Substitutions in a nanobody designed against a Nocardioides DUF1499 domain-containing protein

The target was a DUF1499 domain-containing protein from Nocardioides: MASRARNEFDVPASPAAVTDAVQRVVHDQGHRPVGQSPDGLQLAFVTKKTAFTWELETSVLITPTPQGSHVTIDLDTQPGRPKALLDGRKNKKAAQRLADEIQAALA

The starting nanobody, numbered sequentially along its chain, was: QVQLQESGGGLVQPGGSLRLSCAASGSSSRGLTMGWYRQAPGKQREPVAISLFRRFGTYAEPVKGRFTISRDNAQNKVYLQMNSLKPEDTAVYYCWLNPFREPPASWGQGTQVTVSS

The predicted pose of the binder on its target:
């Protein structure tokens, strides 16, 4: 069963504003930053473990568009864990929650 | 201080393939996030692919299914396999590496990819 999840969305915010929003979400949610590209349009972090979710290895790619930015989120559980039947569903929900948090931070 | 050297670019016909490589020298790049950008004539530098934790890549929409990022940690190299190349892929390609717990590395010099008949 595949556990990797992806979410994509467009926003009318500049790529720099989206980078700032992602960084704030990472900080405010207690996620662990792992790295980012020099201009901040490619970011990597590990999400904080909760009672219901494991740490997720997460990448965010921000692509400039004429109307603002396109954001791509990919995440997955660590590869050494036994896969649970619901990992794909949980990870899809986690990607959606992260997308919602980023969009809320852009307000 | 990490120094980056991109290579493997060249002139190729549409539909062709190229494999770009990026060698890092100086300090260790163990456990790093790494990626590729490109800059076409008259355009801003844009993200192409990011590799996370050795296991998967995230790709910009125009290259999905055609490009694959990979790495060789023993040789301290990262690669971009580019298949089914199109004229729109013509650009200078840059790699980047983010050393663990340090500021992002500066851009390398890039390698030119030209897709033309």
């Amino acid at each position: 069963m595949a556990s990797r999840a992806r979410n994509e969305f467009d926003v009318p915010a500049s790529p720099a504003a989206v980078t700032d929003a992602v960084q704030r979400v990472v900080h405010d949610q207690g996620h662990r930053p792992v790295g980012q590209s020099p201009d901040g349009l490619q970011l990597a972090f590990v999400t904080k473990k909760t009672a219901f979710t494991w740490e997720l290895e997460t990448s965010v790619l921000i692509t400039p568009t004429p109307q603002g930015s396109h954001v791509t989120i990919d995440l997955d559980t660590q590869p050494g864990r036994p896969k649970a039947l619901l990992d794909g569903r949980k990870n899809k929900k986690a990607a959606q929650r992260l997308a919602d948090e980023i969009q809320a931070a852009l307000a | 201080q990490v120094q980056l050297q991109e290579s493997g670019g060249g002139l190729v016909q549409p539909g062709g393939s190229l494999r770009l490589s990026c060698a890092a020298s100086g300090s260790s790049s163990r456990g790093l996030t790494m990626g590729w950008y490109r800059q076409a004539p008259g355009k801003q530098r844009e993200p192409v692919a990011i590799s996370l934790f050795r296991r998967f890549g995230t790709y910009a929409e125009p290259v999905k299914g055609r490009f694959t990022i990979s790495r060789d940690n023993a040789q301290n190299k990262v690669y971009l396999q580019m298949n089914s190349l199109k004229p729109e892929d013509t650009a200078v390609y840059y790699c980047w590496l983010n050393p663990f717990r340090e500021p992002p590395a500066s851009w390398g010099q890039g390698t030119q990819v030209t897709v033309s008949s």

Nothing was tested at the bench, and all structures and effects on binding are computed predictions.

Round 1 changed the starting nanobody, the first template, from R to N at position 55 and W to Q at position 96. R55 had formed salt bridges with target E57 and D76, while W96 lay against target Q36, S37, P38 and Q42. The variant was a far poorer predicted binder. It could not be placed reliably, perhaps because both a charged anchor and a broad aromatic surface were gone.

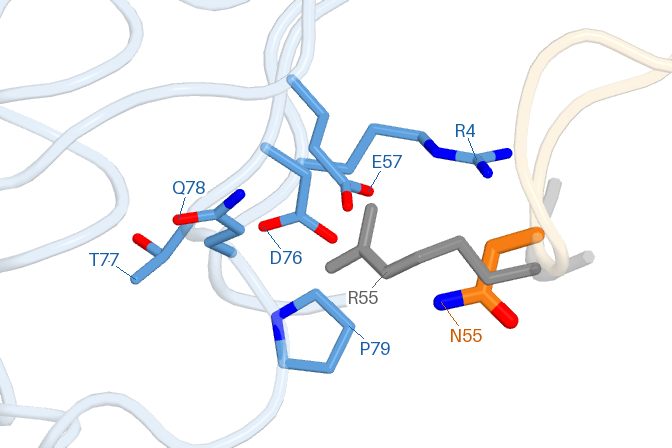
R to N at position 55, with the old side chain gray, the new one orange and target residues, including E57 and D76, blue. These views use one predicted model apiece and draw its polar contacts as dashes; the text goes by what most predictions agree on, which may be fewer bonds.

Round 2 substituted G to E at position 31 in CDR1 and R to W at position 101 in CDR3. Neither old residue had touched the target consistently. This gave a better predicted binder, which became the template. W101 rested on target P33 while E31 found no steady partner, suggesting that the ring contributed, although neither substitution was tested alone.

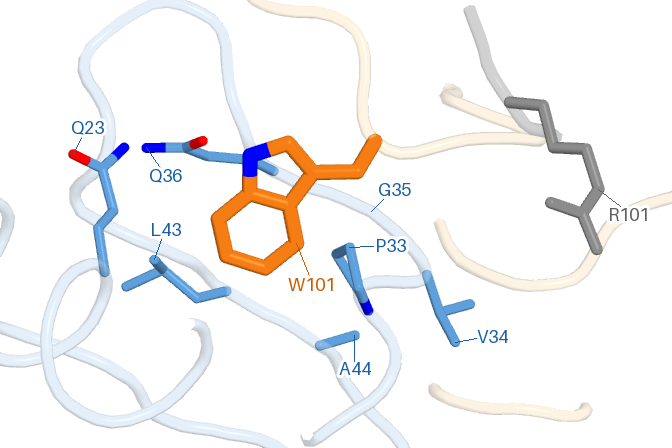
R to W at position 101 near target P33 and G35, with the old binder overlaid on the new pose.

Round 3 introduced L to T at position 32 and F to N at position 100. L32 had no stable contact, and F100 grazed target V34 and G35. The result was a poorer predicted binder. N100 made a main-chain hydrogen bond with target V34, but the nanobody shifted, and its framework residues W36 and Y37 lost hydrogen bonds to target Q42 and S37, possibly without enough compensation.

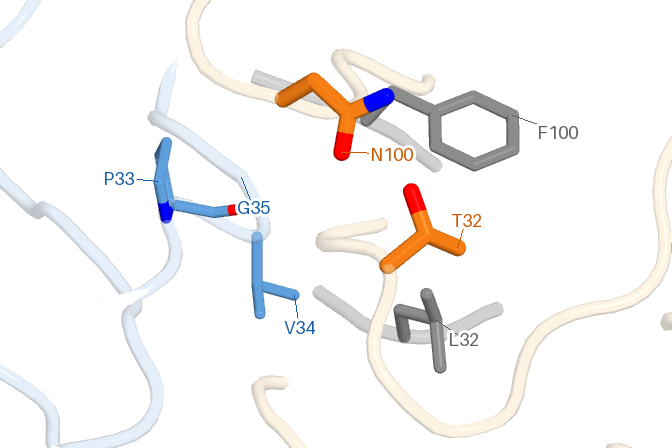
F to N at position 100 and L to T at position 32, with target P33, V34 and G35.

Round 4 combined G to T at position 57, Y to G at position 59 and F to L at position 100. The old residues had lightly touched target R4, L61 and the V34–G35 segment, respectively. A far poorer predicted binder emerged. T57 and G59 made no lasting contacts, and the pose moved. L100 formed the same backbone bond as N100 had, so that bond did not require asparagine. Removing one glycine and adding another may have disturbed CDR2.

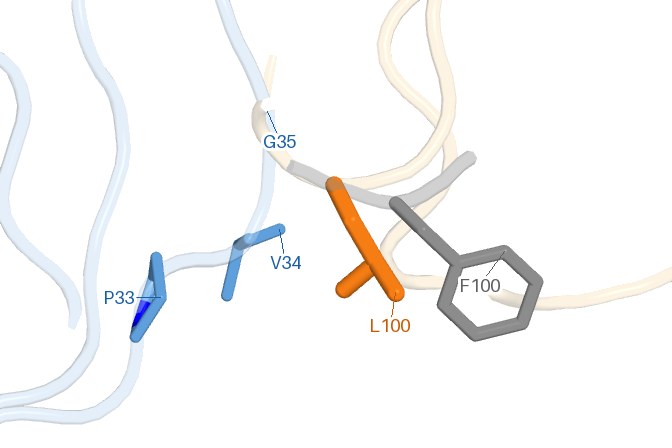
F to L at position 100, beside target P33, V34 and G35.

Round 5 changed T to F at position 33, F to N at position 53 and R to N at position 55. T33 had touched target G35 and A44, F53 covered target V34, V46 and E57, and R55 held its salt bridges. This design was a much poorer predicted binder. F33 reached target Q36 and Q42, but N53 left the valines while hydrogen-bonding to target E57, and N55 merely brushed target P79. The lost nonpolar cover and charge pairing probably outweighed any gain.

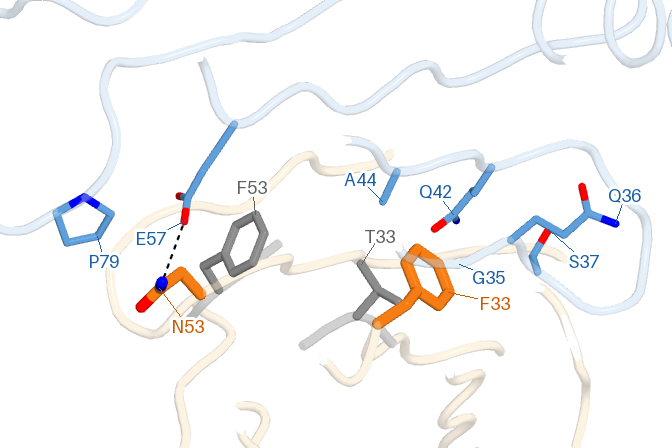
T to F at position 33 and F to N at position 53, with target Q42, A44 and E57.

In round 6, the substitutions were L to M at position 32, which lacked a steady partner, and P to Y at position 104, which touched target P38. They produced a poorer predicted binder. Neither new residue engaged the target, and the nanobody moved, losing framework hydrogen bonds. Proline's rigidity may have helped shape CDR3.

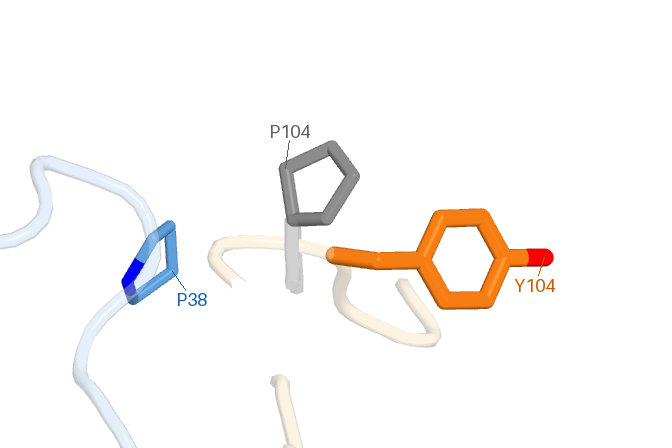
P to Y at position 104, near target P38.

Round 7 made E to V at position 31 and W to F at position 101. Only W101 had a steady contact, with target P33. The pair yielded a far poorer predicted binder. No dependable pose was obtained, leaving the cause unexplained.

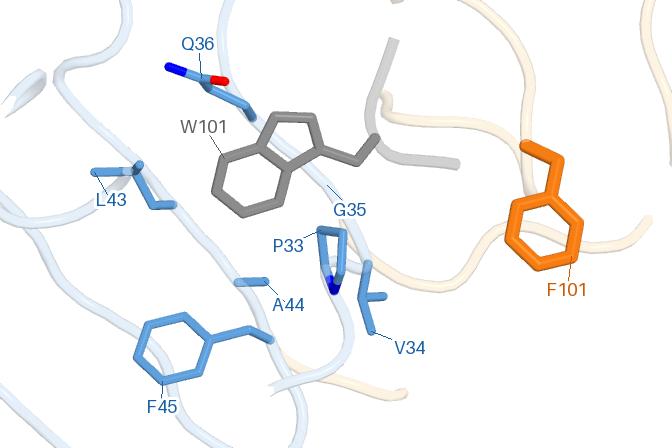
W to F at position 101 near target P33 and L43, with the variant overlaid on the template's pose.

Round 8 introduced F to K at position 53, N to H at position 98 and A to W at position 105. F53 had covered target V34, V46 and E57, N98 hydrogen-bonded to the backbone of target Q36, and A105 had no steady contact. The variant was a poorer predicted binder. H98 kept the bond and W105 grazed target P38. K53 paired with target E57 as binder R55 lost that bridge, so lysine may only have displaced an existing interaction while uncovering the valines.

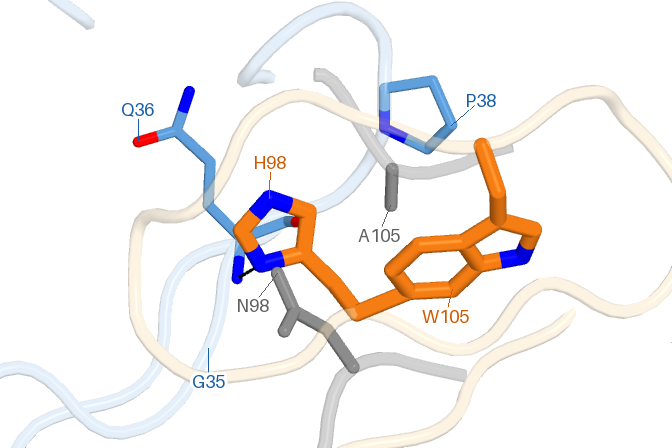
N to H at position 98 and A to W at position 105, with target G35, Q36 and P38.

Round 9 altered CDR2 by L to Y at position 52 and F to K at position 56. L52 had sat against target A44 and E57–S59, and F56 against target R4 and D74–D76. The outcome was a far poorer predicted binder, with no reliable placement. Tyrosine may have been too bulky, or lysine repelled by target R4.

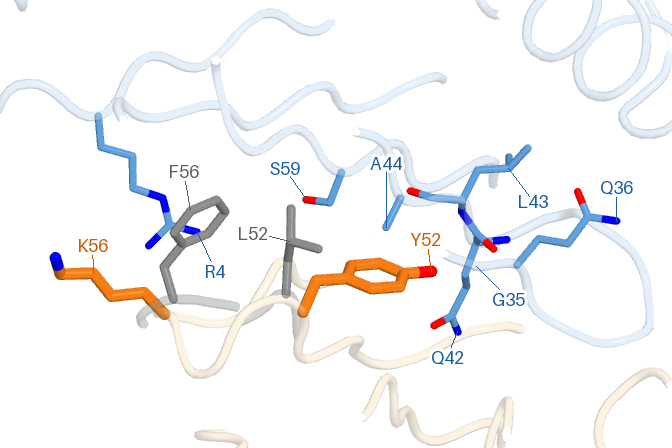
L to Y at position 52 and F to K at position 56, with target R4, A44 and S59.

Round 10 substituted F to Y at position 100 and P to D at position 104. F100 had skimmed target V34 and G35, and P104 met target P38. Together they made a poorer predicted binder. The pose shifted, Y100 touched only lightly, and D104 lost the contact, again suggesting that proline was useful in this template.

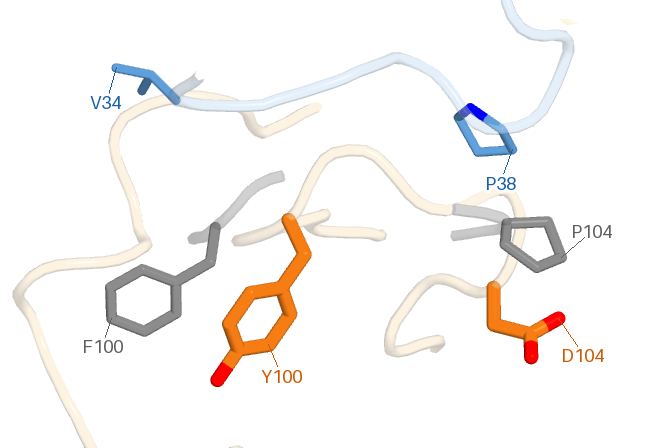
F to Y at position 100 and P to D at position 104, with target V34 and P38.

Round 11 combined Y to L at position 59, N to D at position 98 and P to R at position 103. Y59 had grazed target L61, while N98 bonded to the backbone of target Q36 and P103 brushed that residue. This was a much poorer predicted binder, and its pose was uncertain. One possible cause was that aspartate's charged side chain cannot donate a hydrogen bond.

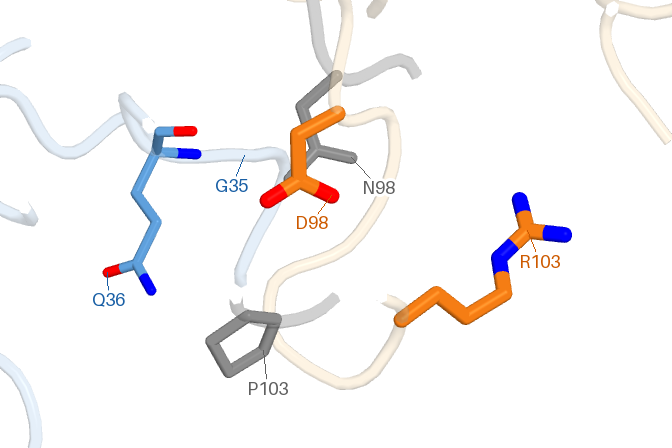
N to D at position 98 and P to R at position 103, with target G35 and Q36.

Round 12 changed F to Y at position 56, W to I at position 96 and W to T at position 101. On the target, F56 had contacted R4 and D74–D76, W96 had covered Q36–P38 and Q42, and W101 had met P33. A far poorer predicted binder resulted. It had no trustworthy pose, plausibly because the smaller residues could not replace the tryptophan surfaces.

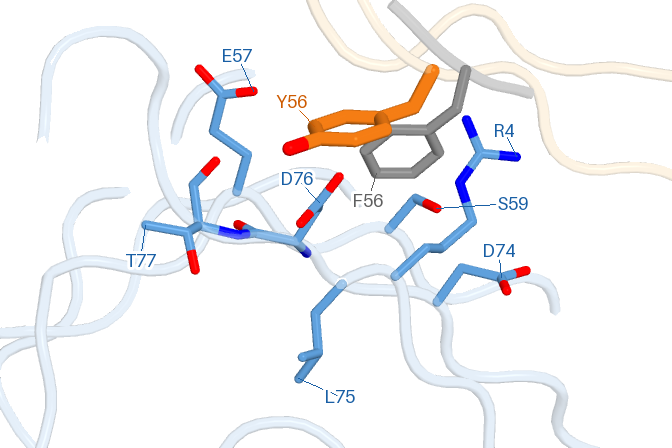
F to Y at position 56 near target R4 and D74, with the variant overlaid on the template's pose.

Round 13 made I to V at position 50, P to R at position 99 and F to N at position 100. I50 had contacted target Q42, L43 and S59, while P99 and F100 grazed target V34. The variant was a better predicted binder and became the template. V50 retained target Q42, R99 remained peripheral, and N100 bonded to the backbone of target V34. The pose shifted, costing framework hydrogen bonds, while binder E31 paired with target R32 and W101 now lay among target Q23, V26, P33, L43 and F45. Because N100 and a shift had also appeared in round 3, V50 or R99 may have helped this arrangement fit, or T32 may have hindered it earlier.

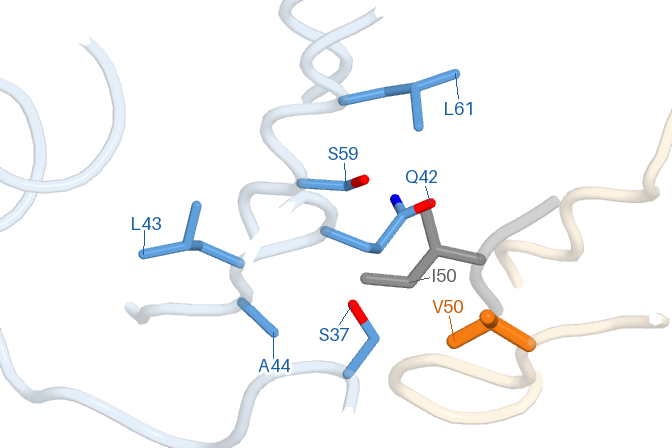
I to V at position 50, with target Q42, L43 and S59.

Round 14 introduced R to T at position 99 and N to P at position 100. R99 had brushed target V34, and N100 bonded to its backbone. The design was a far poorer predicted binder. T99 touched lightly and P100 rested on target P33 and V34, but the backbone bond vanished, as did one from binder W101 to target A44. Proline's lack of an amide hydrogen was a likely cause.

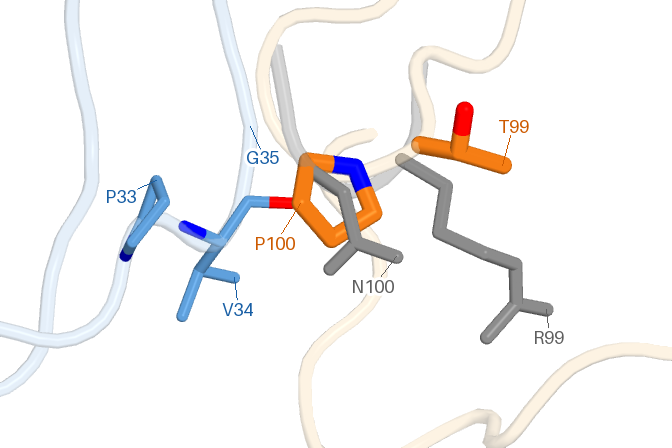
N to P at position 100 and R to T at position 99, with target P33, V34 and G35.

Round 15 substituted T to Q at position 33 and T to Y at position 58. T33 had touched target G35 and Q36, and T58 hydrogen-bonded to target Q42. These gave a poorer predicted binder. Q33 added hydrogen bonds to target Q36, S37 and Q42, and Y58 to target S59 and D74, but binder F53, F56 and W96 each lost some packing. The larger side chains may have displaced those rings, and buried polar groups must also shed water.

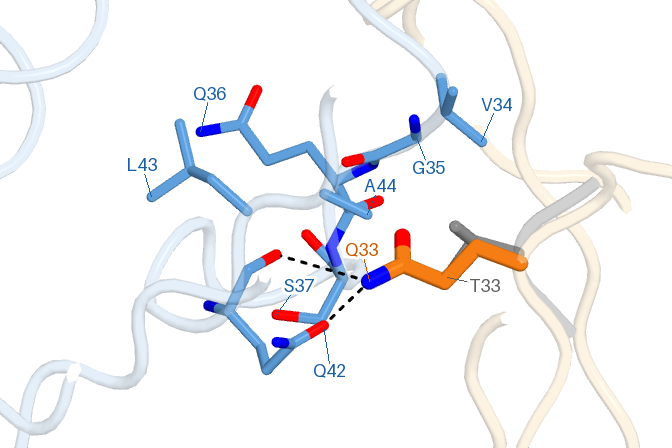
T to Q at position 33, with target Q36, S37 and Q42.

Round 16 changed T to V at position 33 and W to F at position 101. T33 had lain on target G35 and Q36, while W101 occupied the patch around target V26, L43 and F45 and hydrogen-bonded to the target backbone. A better predicted binder resulted and was carried forward as the template. V33 met target V34 and G35, and F101 kept the packing without the hydrogen bonds. Nonpolar fit probably sufficed at both sites. The contrast with round 7 could reflect the different pose or the retention of binder E31.

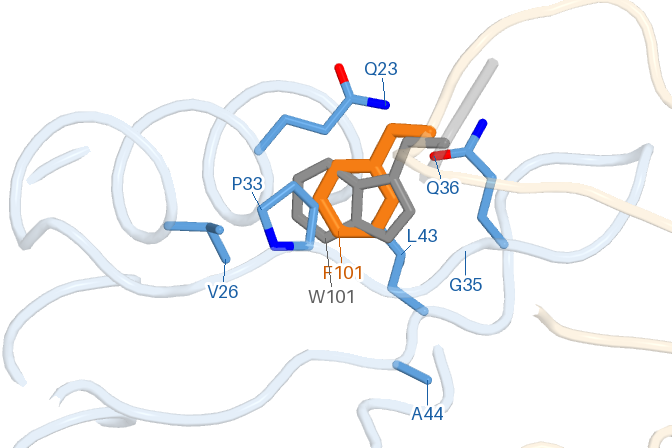
W to F at position 101, with target Q23, V26, P33 and L43.

Round 17 made R to V at position 54, which touched target P79, and N to H at position 98, which bonded to the backbone of target Q36. As a predicted binder the variant was about equal to the template, which was retained. V54 lost its contact and H98 preserved the bond, suggesting that R54 mattered little and histidine could stand in for asparagine.

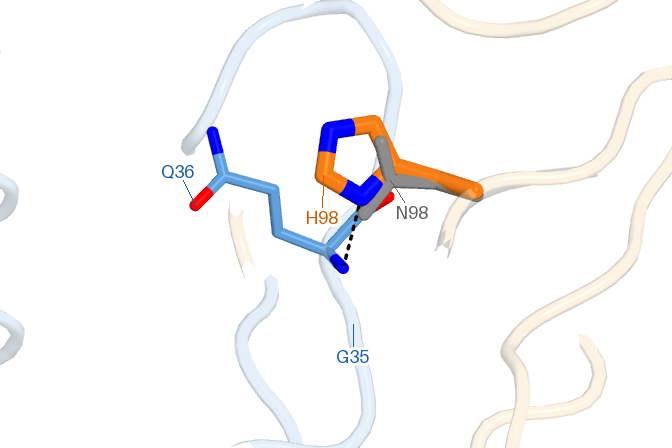
N to H at position 98, beside target G35 and Q36.

Round 18 paired L to M at position 32 with F to V at position 101. L32 had grazed target V34, and F101 spanned the largely hydrophobic patch. This produced a poorer predicted binder. M32 remained marginal, while V101 reached only target P33 and G35, apparently too short to cover the rest.

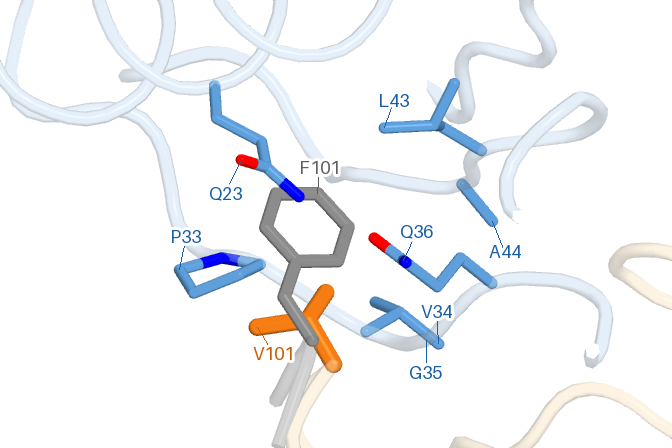
F to V at position 101, with target P33, G35 and L43.

Round 19 combined F to K at position 53, F to Q at position 56 and F to Y at position 101. F53 had covered target V34, A44, V46, E57 and T58, F56 met target R4 and D74, and F101 filled its patch. The variant was a far poorer predicted binder. K53 paired with target E57 and Q56 bonded to target R4, but the pose changed and Y101 touched only target V34. Polar contacts seemingly could not replace the aromatic packing.

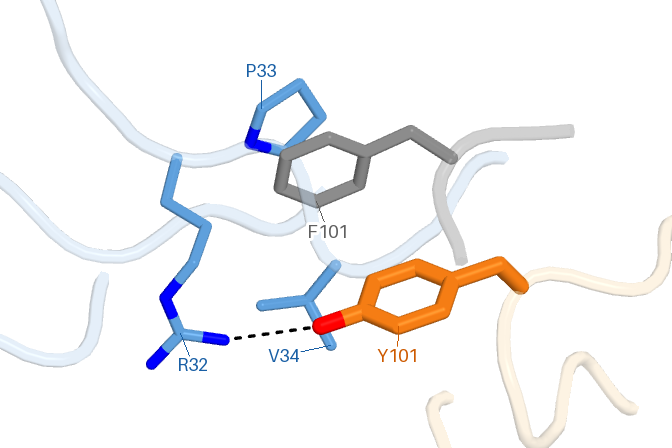
F to Y at position 101 near target R32, P33 and V34, with the old binder overlaid on the new pose.

The best design, from round 16, was a far better predicted binder than the start and carried E31, V33, V50, R99, N100 and F101: QVQLQESGGGLVQPGGSLRLSCAASGSSSRELVMGWYRQAPGKQREPVAVSLFRRFGTYAEPVKGRFTISRDNAQNKVYLQMNSLKPEDTAVYYCWLNRNFEPPASWGQGTQVTVSS

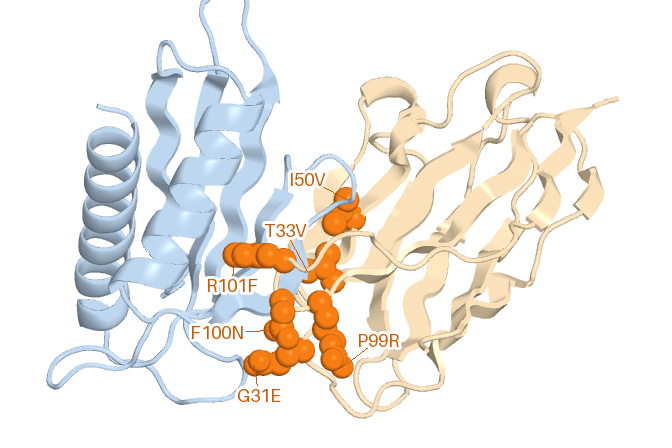
The final complex, with the target pale blue, the binder pale orange and side chains differing from the start as orange spheres.

Overall, the predictions favored phenylalanine or tryptophan at binder position 101, against target V26, P33, L43 and F45. Nearby, they favored a backbone amide at binder position 100 for target V34, asparagine or histidine at 98 for target Q36, a compact residue at 33, and glutamate at 31 opposite target R32. In CDR2, the preferred residues were nonpolar L52 and F53 around target A44, aromatic F56 against target R4 and D74, and positively charged R55 for target E57 and D76. Framework W96 supplied a broad ring over target Q36–P38. The predictions disfavored proline at binder position 100, a small residue at 101, loss of the charge at 55, and trading aromatic packing for polar contacts. Because substitutions were always made together, these individual preferences remained inferences.